# Changing a nanobody against a PTS EIIB type-2 domain-containing protein

Target, a PTS EIIB type-2 domain-containing protein: MAQILLGTVTLRIGLWRRCGTSIRKTDRRSDMTERVTKTASDVKLIVFACEAGMGSSLMGANQLKKMVKKAKLGIAVVHRPVGQLADDADVIVVHQGLAKQAREKVPTAAIVPFVLFMNDPSVKQLVATLKAGEPVVSKI

Starting nanobody (numbered sequentially, like the target): DVQLQASGGGSVQAGGSLRLSCVASQNIMNFGTVGWYRQVPGSQRERVALIVEDQALAAGSVEGRFTISRDNAKNSIYLQMNNLKPEDSAVYYCRAQDYGEYWGQGTQVTVSS

Structure prediction before any mutation:
């Protein structure tokens, strides 16, 4: 007589797989010996990236877009969630909490982390660097 | 799902011109970025030209020679390639991106000296 195991339904535990992406790998070498550097004339697309949040992130992207247009740089600025970053970006402006993820996902881009969604000093410095025709060096 | 159909490639002598077309199965205005990339065997795809919102951009290597445009009524993106050089020989792919990423099947461009 086959005994059915009803308990299996109630004992469904533990199939919780963690996402196995541990970065505990220590790290350390997150600082590569050479940082990505983009010649100012080669920067055509800046991507402003954050998590899939909306309001503050979109406002930051729009402020950057206005600064770039006012500086007459001829550079396009778009907003994307970090999960949709792709290698079309020359510079990625990204919240500091996501900067390492952006670096790993698009190793060819210069990464500029920000802390403030509006009026961030690093974002202002990026625009000034491009306006001066100086290279953009990835901050990580 | 979105389908992109690329066409217009072919063989041409250096100095010649070609116009590539890419037709989308959906309204192309739904995409934040559309563009053209190219790939030579053994190399990574490289960006050639984009339209982001209403702004057209071209890679430095083709600036002044290639022009990207779109026709929203025909759901189409175009790449006009002038003054072609042998180093422009590649498979050209159109791409559309918003929350997803979609590629055309490619069209071969061959420029002979």
């Amino acid at each position: 007589m086959a005994q059915i195991l009803l308990g299996t339904v109630t004992l469904r535990i533990g199939l919780w797989r963690r996402c196995g992406t541990s970065i505990r790998k220590t790290d350390r070498r997150s600082d590569m010996t050479e940082r990505v550097t983009k010649t100012a004339s080669d920067v055509k697309l800046i991507v402003f990236a954050c998590e899939a949040g909306m309001g503050s992130s979109l406002m930051g992207a729009n402020q950057l877009k206005k600064m770039v247009k006012k500086a007459k740089l001829g550079i396009a600025v778009v907003h994307r969630p970090v999960g949709q970053l792709a290698d079309d970006a020359d510079v990625i402006v990204v919240h500091q909490g996501l900067a390492k993820q952006a670096r790993e996902k698009v190793p060819t881009a210069a990464i500029v982390p920000f802390v403030l969604f509006m009026n961030d000093p690093s974002v202002k410095q990026l625009v000034a660097t491009l306006k001066a025709g100086e290279p953009v060096v990835s901050k990580i | 799902d979105v389908q992109l159909q690329a066409s217009g490639g072919g063989s041409v002598q250096a100095g010649g011109s070609l116009r590539l077309s890419c037709v989308a199965s959906q309204n192309i205005m739904n995409f934040g970025t559309v563009g053209w990339y190219r790939q030579v065997p053994g190399s990574q795809r490289e960006r050639v030209a984009l339209i982001v919102e209403d702004q057209a951009l071209a890679a430095g290597s083709v600036e002044g020679r290639f022009t990207i445009s779109r026709d929203n009524a025909k759901n189409s993106i175009y790449l006009q390639m002038n003054n072609l050089k042998p180093e422009d020989s590649a498979v050209y792919y159109c791409r559309a991106q918003d929350y997803g990423e979609y590629w055309g099947q490619g069209t071969q461009v061959t420029v002979s000296s």

All structures and binding changes described here are computed predictions, not experimental observations.

## T33->D and Q55->W

When T33->D and Q55->W are introduced into the starting binder, predicted binding is greatly weakened. In the starting design, T33 of CDR1 only grazes target R80 and D88, and Q55 of CDR2 only grazes target I75 and A76. The mutant has no reliable bound structure to inspect. An aspartate might be repelled by D88, and a tryptophan might be too bulky, but the two effects cannot be separated. The starting sequence remains the working design, the best so far.

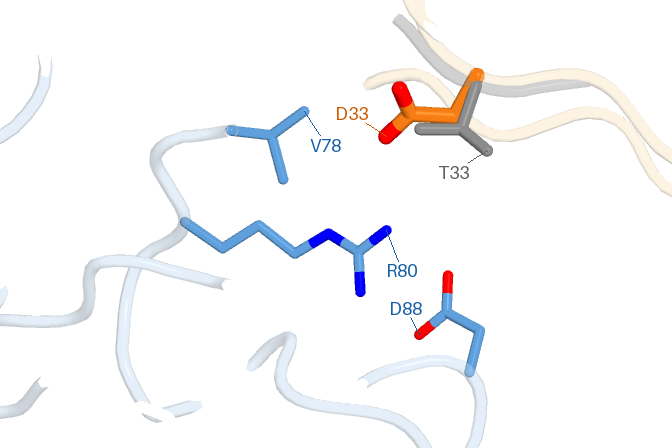
T33->D beside target V78, R80 and D88, with the old side chain in gray, the new one in orange and target residues in blue. Here and below, any dashes link polar atoms that lie close in one sampled model; a bond that most other predictions lack is treated as absent in the text.

## T33->S

As for T33->S, the binder is predicted to bind better. Serine keeps threonine's hydroxyl but lacks its methyl group, and a glancing contact becomes a hydrogen bond to target D88. The smaller side chain may fit more easily beside that carboxylate. In CDR2, binder L57 also shifts its packing from target A76 to L45. S33 enters the working design.

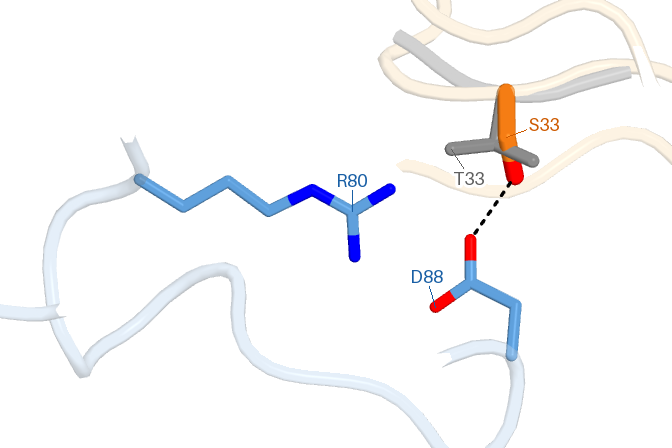
T33->S with target R80 and D88.

## S33->K and E53->M

The changes are S33->K and E53->M, and the predicted hold on the target is far looser. In the working design, S33 bonds to target D88, while E53 of CDR2 rests against target V78. No dependable pose emerges for the mutant. Lysine might seem a natural partner for D88, but it is long, and the target's positive R80 is also close. Methionine, meanwhile, removes a negative charge that paired with target K65 in the starting design. Either change could be responsible, and neither is kept.

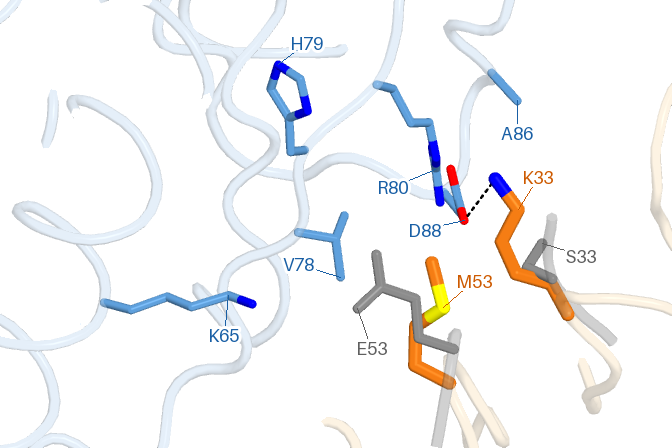
S33->K and E53->M with target K65, V78, R80 and D88.

## G32->L

With G32->L present, the binder's predicted hold stays about the same. Glycine at this CDR1 position scarcely reaches target R80, whereas leucine packs against R80 and Q84, whose side chains have nonpolar stretches below their polar tips. Binder L57 also moves from target L45 back to A76. Added contact does not necessarily bring a net gain, and the working design keeps G32.

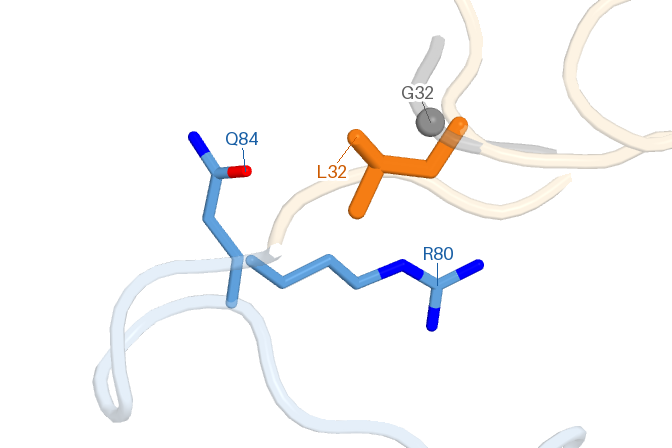
G32->L with target R80 and Q84.

## A58->Y

Predicted binding after A58->Y is on par with that of the working design. Alanine in this CDR2 position merely brushes target K44, and tyrosine does no more. The ring probably points away from the target, where it neither helps nor obstructs. A58 stays.

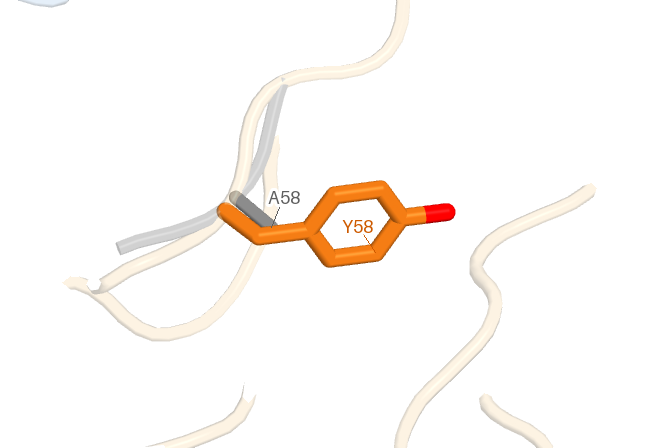
A58->Y, with no target residue close enough to be drawn.

## S33->L

Consider S33->L. Relative to the working design, predicted affinity is sharply lowered, and the complex cannot be modelled with confidence. Leucine cannot make serine's hydrogen bond to target D88, and it would put a larger, nonpolar group beside a charge. Since this change comes alone, it shows that position 33 is sensitive, probably to both size and polarity. S33 is retained.

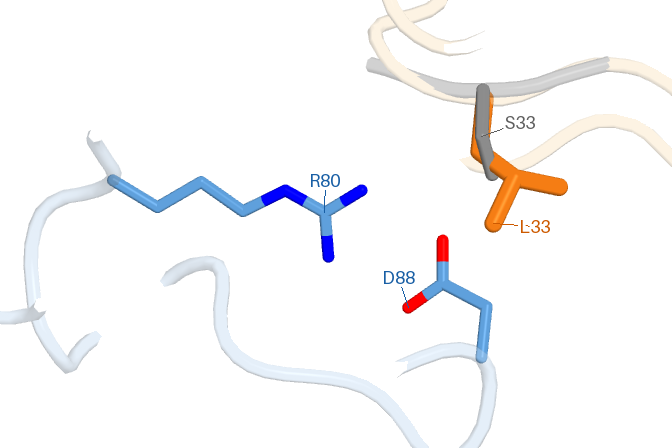
S33->L with target R80 and D88.

## R95->T

When R95->T is introduced into the working design, modelled binding is greatly weakened. R95, in the binder's CDR3, forms a salt bridge with D87 in an acidic loop of the target. Threonine has neither the charge nor the reach to replace it, and the mutant finds no convincing pose. The salt bridge is therefore likely to be an anchor, and R95 stays.

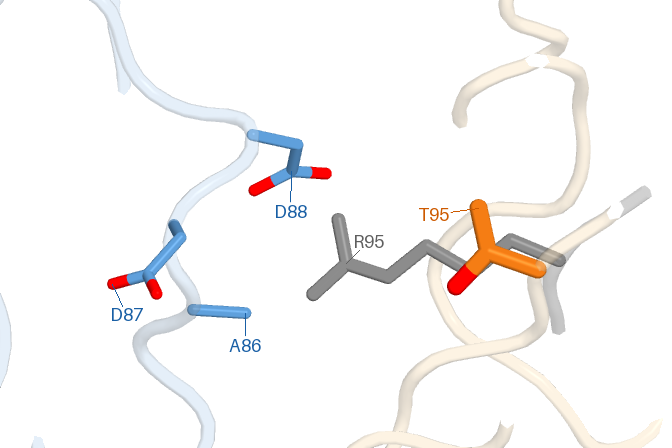
R95->T with target A86, D87 and D88.

## L57->P

As for L57->P, the binder is expected to bind far worse. Leucine lies against target K44 and L45, where a loop runs into a strand. With proline, the binder's placement becomes uncertain. Proline restricts the backbone and removes its amide hydrogen, so it may distort CDR2 as well as give up leucine's packing. The change is discarded.

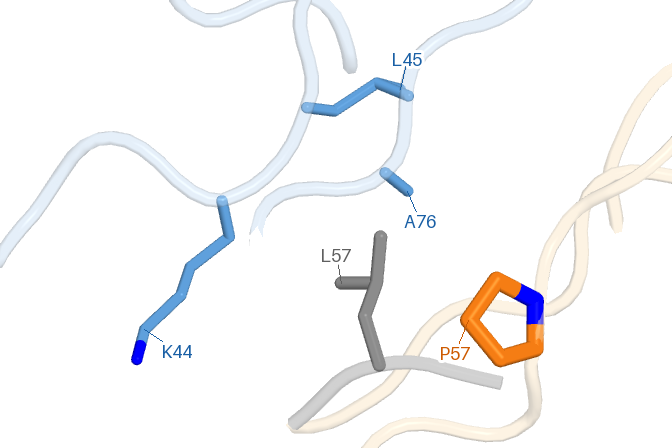
L57->P with target K44, L45 and A76.

## V52->Y

The change is V52->Y, and the predicted hold on the target is far looser. Valine at this CDR2 position nestles against L45 and V78, hydrophobic residues on the target's strands. The mutant yields no trustworthy complex, plausibly because tyrosine is too large for a space that valine already fills. V52 remains.

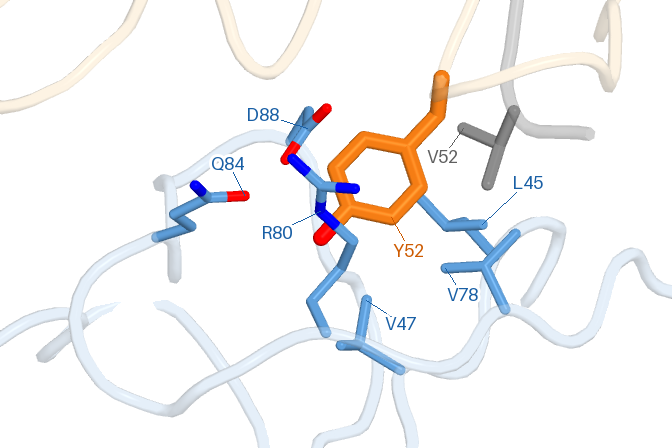
V52->Y with target L45, V47, V78 and R80.

## L57->V

Provided L57->V is present, the binder's hold is predicted to tighten greatly. Leucine packs against target K44 and L45; valine keeps K44 and exchanges L45 for I75 and A76. Its shorter, β-branched side chain favors an extended backbone and may let CDR2 settle better along the target's strand.

Other contacts adjust too. Binder Q97 gains a hydrogen bond to target D87, while binder L50 loses its packing on target D88 and binder Y99 loses its packing on target G83. The gain may thus reflect a broader reseating. V57 joins S33 in the working design.

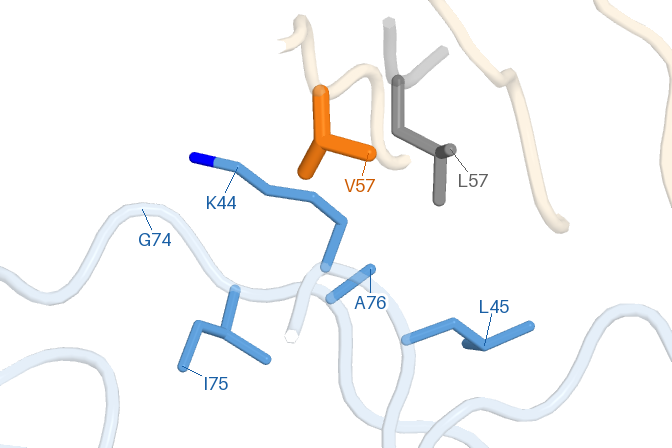
L57->V with target K44, L45, I75 and A76.

## G32->L and Q97->V

Predicted binding after G32->L and Q97->V is better than that of the working design. Leucine again turns a marginal contact into packing against target R80 and Q84. In CDR3, Q97 packs on target A86 and hydrogen-bonds to D87, whereas valine only skims A86 and D88.

The pair thus succeeds despite a lost hydrogen bond. G32->L alone is neutral in the earlier design carrying L57, but that background differs, so the credit cannot be assigned to either change. Both are carried forward.

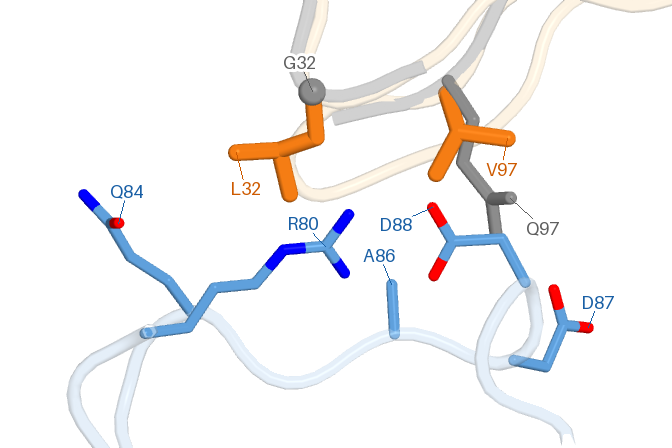
G32->L and Q97->V with target R80, Q84, A86, D87 and D88.

## V34->M and Y99->L

Consider V34->M together with Y99->L. Relative to the working design, predicted affinity is raised. Position 34 of CDR1 makes no lasting target contact as either valine or methionine. In CDR3, Y99 packs against and hydrogen-bonds to target Q84, while leucine just brushes G83. Binder V52 also loses its packing on target L45.

These contacts do not explain the gain. An effect on the nanobody's own packing or loop shape is possible, but neither change is tested alone. Both enter the working design.

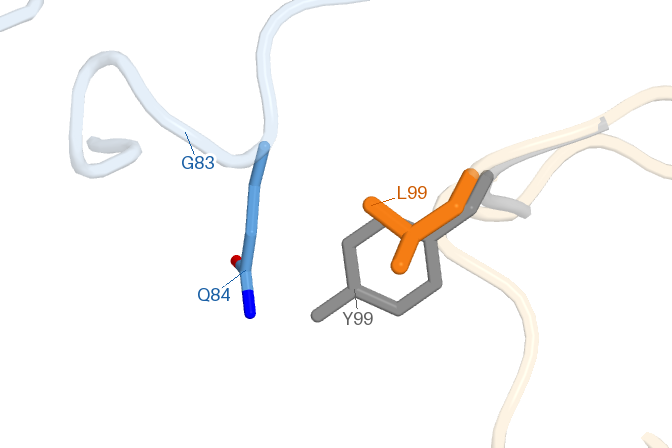
Y99->L with target G83 and Q84.

## S33->T

When S33->T is introduced into the working design, predicted binding is weakened. Threonine keeps the hydrogen bond to target D88, packs against that residue and adds a hydrogen bond to target R80. Elsewhere, framework R47 of the binder gains a hydrogen bond to the backbone of target D42, while binder L50 loses its packing on target L45.

The local contacts look richer, yet serine is preferred over threonine in a second background. The extra methyl group may nudge the binder out of its best fit. S33 stays.

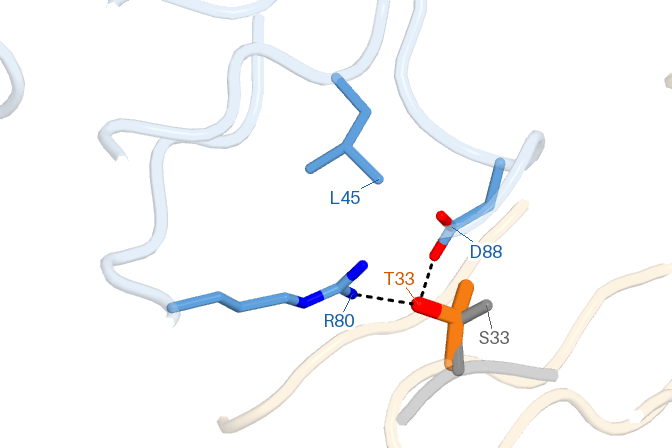
S33->T with target L45, R80 and D88.

## L99->Q

As for L99->Q, the binder is predicted to bind about as well as before. Leucine makes only a fleeting approach to target G83, and glutamine has no steady partner. That nonpolar and polar side chains do equally well suggests that this position now contributes little directly. The working design keeps L99.

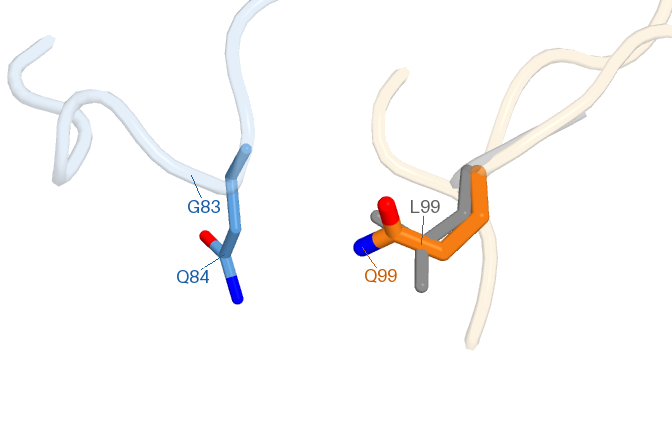
L99->Q with target G83 and Q84.

## L32->V and R95->I

The changes are L32->V and R95->I, and the predicted hold on the target is far looser, with no credible pose. Valine shortens the side chain that packs on target R80 and Q84, and isoleucine cannot form the salt bridge to target D87. Losing arginine is the likelier cause, since R95->T alone is similarly damaging and even glycine is tolerated at position 32 in earlier designs. This remains an inference, and neither change is kept.

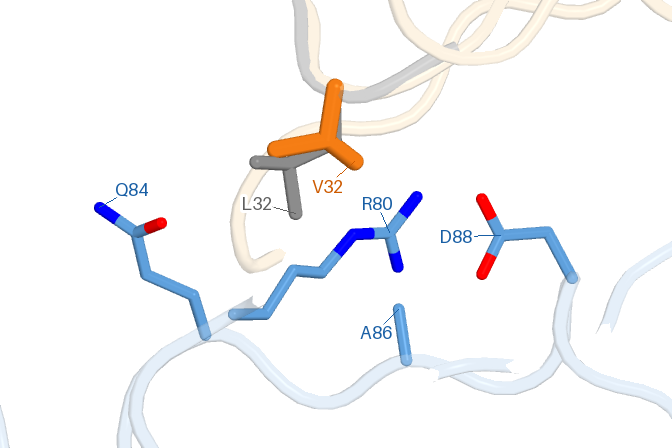
L32->V with target R80, Q84, A86 and D88.

## L32->W and V57->L

With L32->W and V57->L present, the binder's hold is predicted to loosen. Tryptophan keeps leucine's contact with target Q84 but trades R80 for A86. At position 57, leucine touches the same target residues as valine: K44, I75 and A76. Binder V52 regains packing on target L45, while binder Q55 loses a hydrogen bond to the backbone of target V77.

That loss fits the idea that valine seats CDR2 better along the strand, although tryptophan may also contribute. The working design is unchanged.

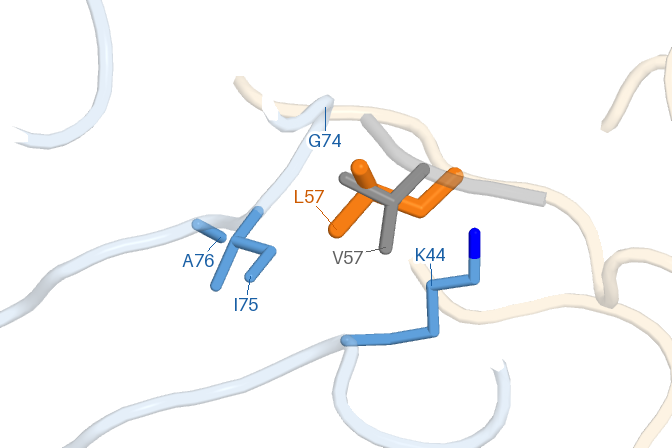
V57->L with target K44, G74, I75 and A76.

## The resulting design

The best design overall carries G32->L, T33->S, V34->M, L57->V, Q97->V and Y99->L. It is predicted to bind far better than the starting nanobody, and its interface is modelled with confidence.

Final sequence: DVQLQASGGGSVQAGGSLRLSCVASQNIMNFLSMGWYRQVPGSQRERVALIVEDQAVAAGSVEGRFTISRDNAKNSIYLQMNNLKPEDSAVYYCRAVDLGEYWGQGTQVTVSS

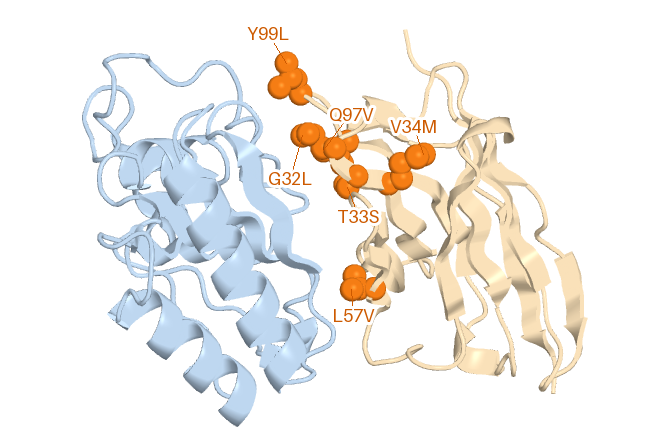
The whole final complex, with the target in pale blue, the binder in pale orange and the side chains that differ from the start as orange spheres.

## What this target wants from a binder

The predictions favor polar partners for the target's acidic loop. Binder R95 pairs with D87, and a small hydroxyl side chain at position 33, preferably serine, bonds to D88. Framework R47, never varied here, pairs with target D90 and bonds to the backbone of D88. Binder E101 lies near the like-charged target D87, a possible liability that remains untested.

Along the target's strands, the predictions favor compact hydrophobic side chains in CDR2. Binder V57 packs against K44, I75 and A76, binder V52 against V78, and binder L50 against L45. Binder E53 also rests on V78, while binder Q55 bonds to the backbone of target V77 and the backbone of binder A58 bonds to target K44.

Binder L32, against target R80 and Q84, and binder V97, against target D88 in the final model, are favored as a pair, as are binder M34 and L99. Positions 58 and 99 tolerate the alternatives tried singly. The predictions argue against removing R95, enlarging S33, placing tyrosine at 52 or proline at 57, and assuming that more contacts mean a better design.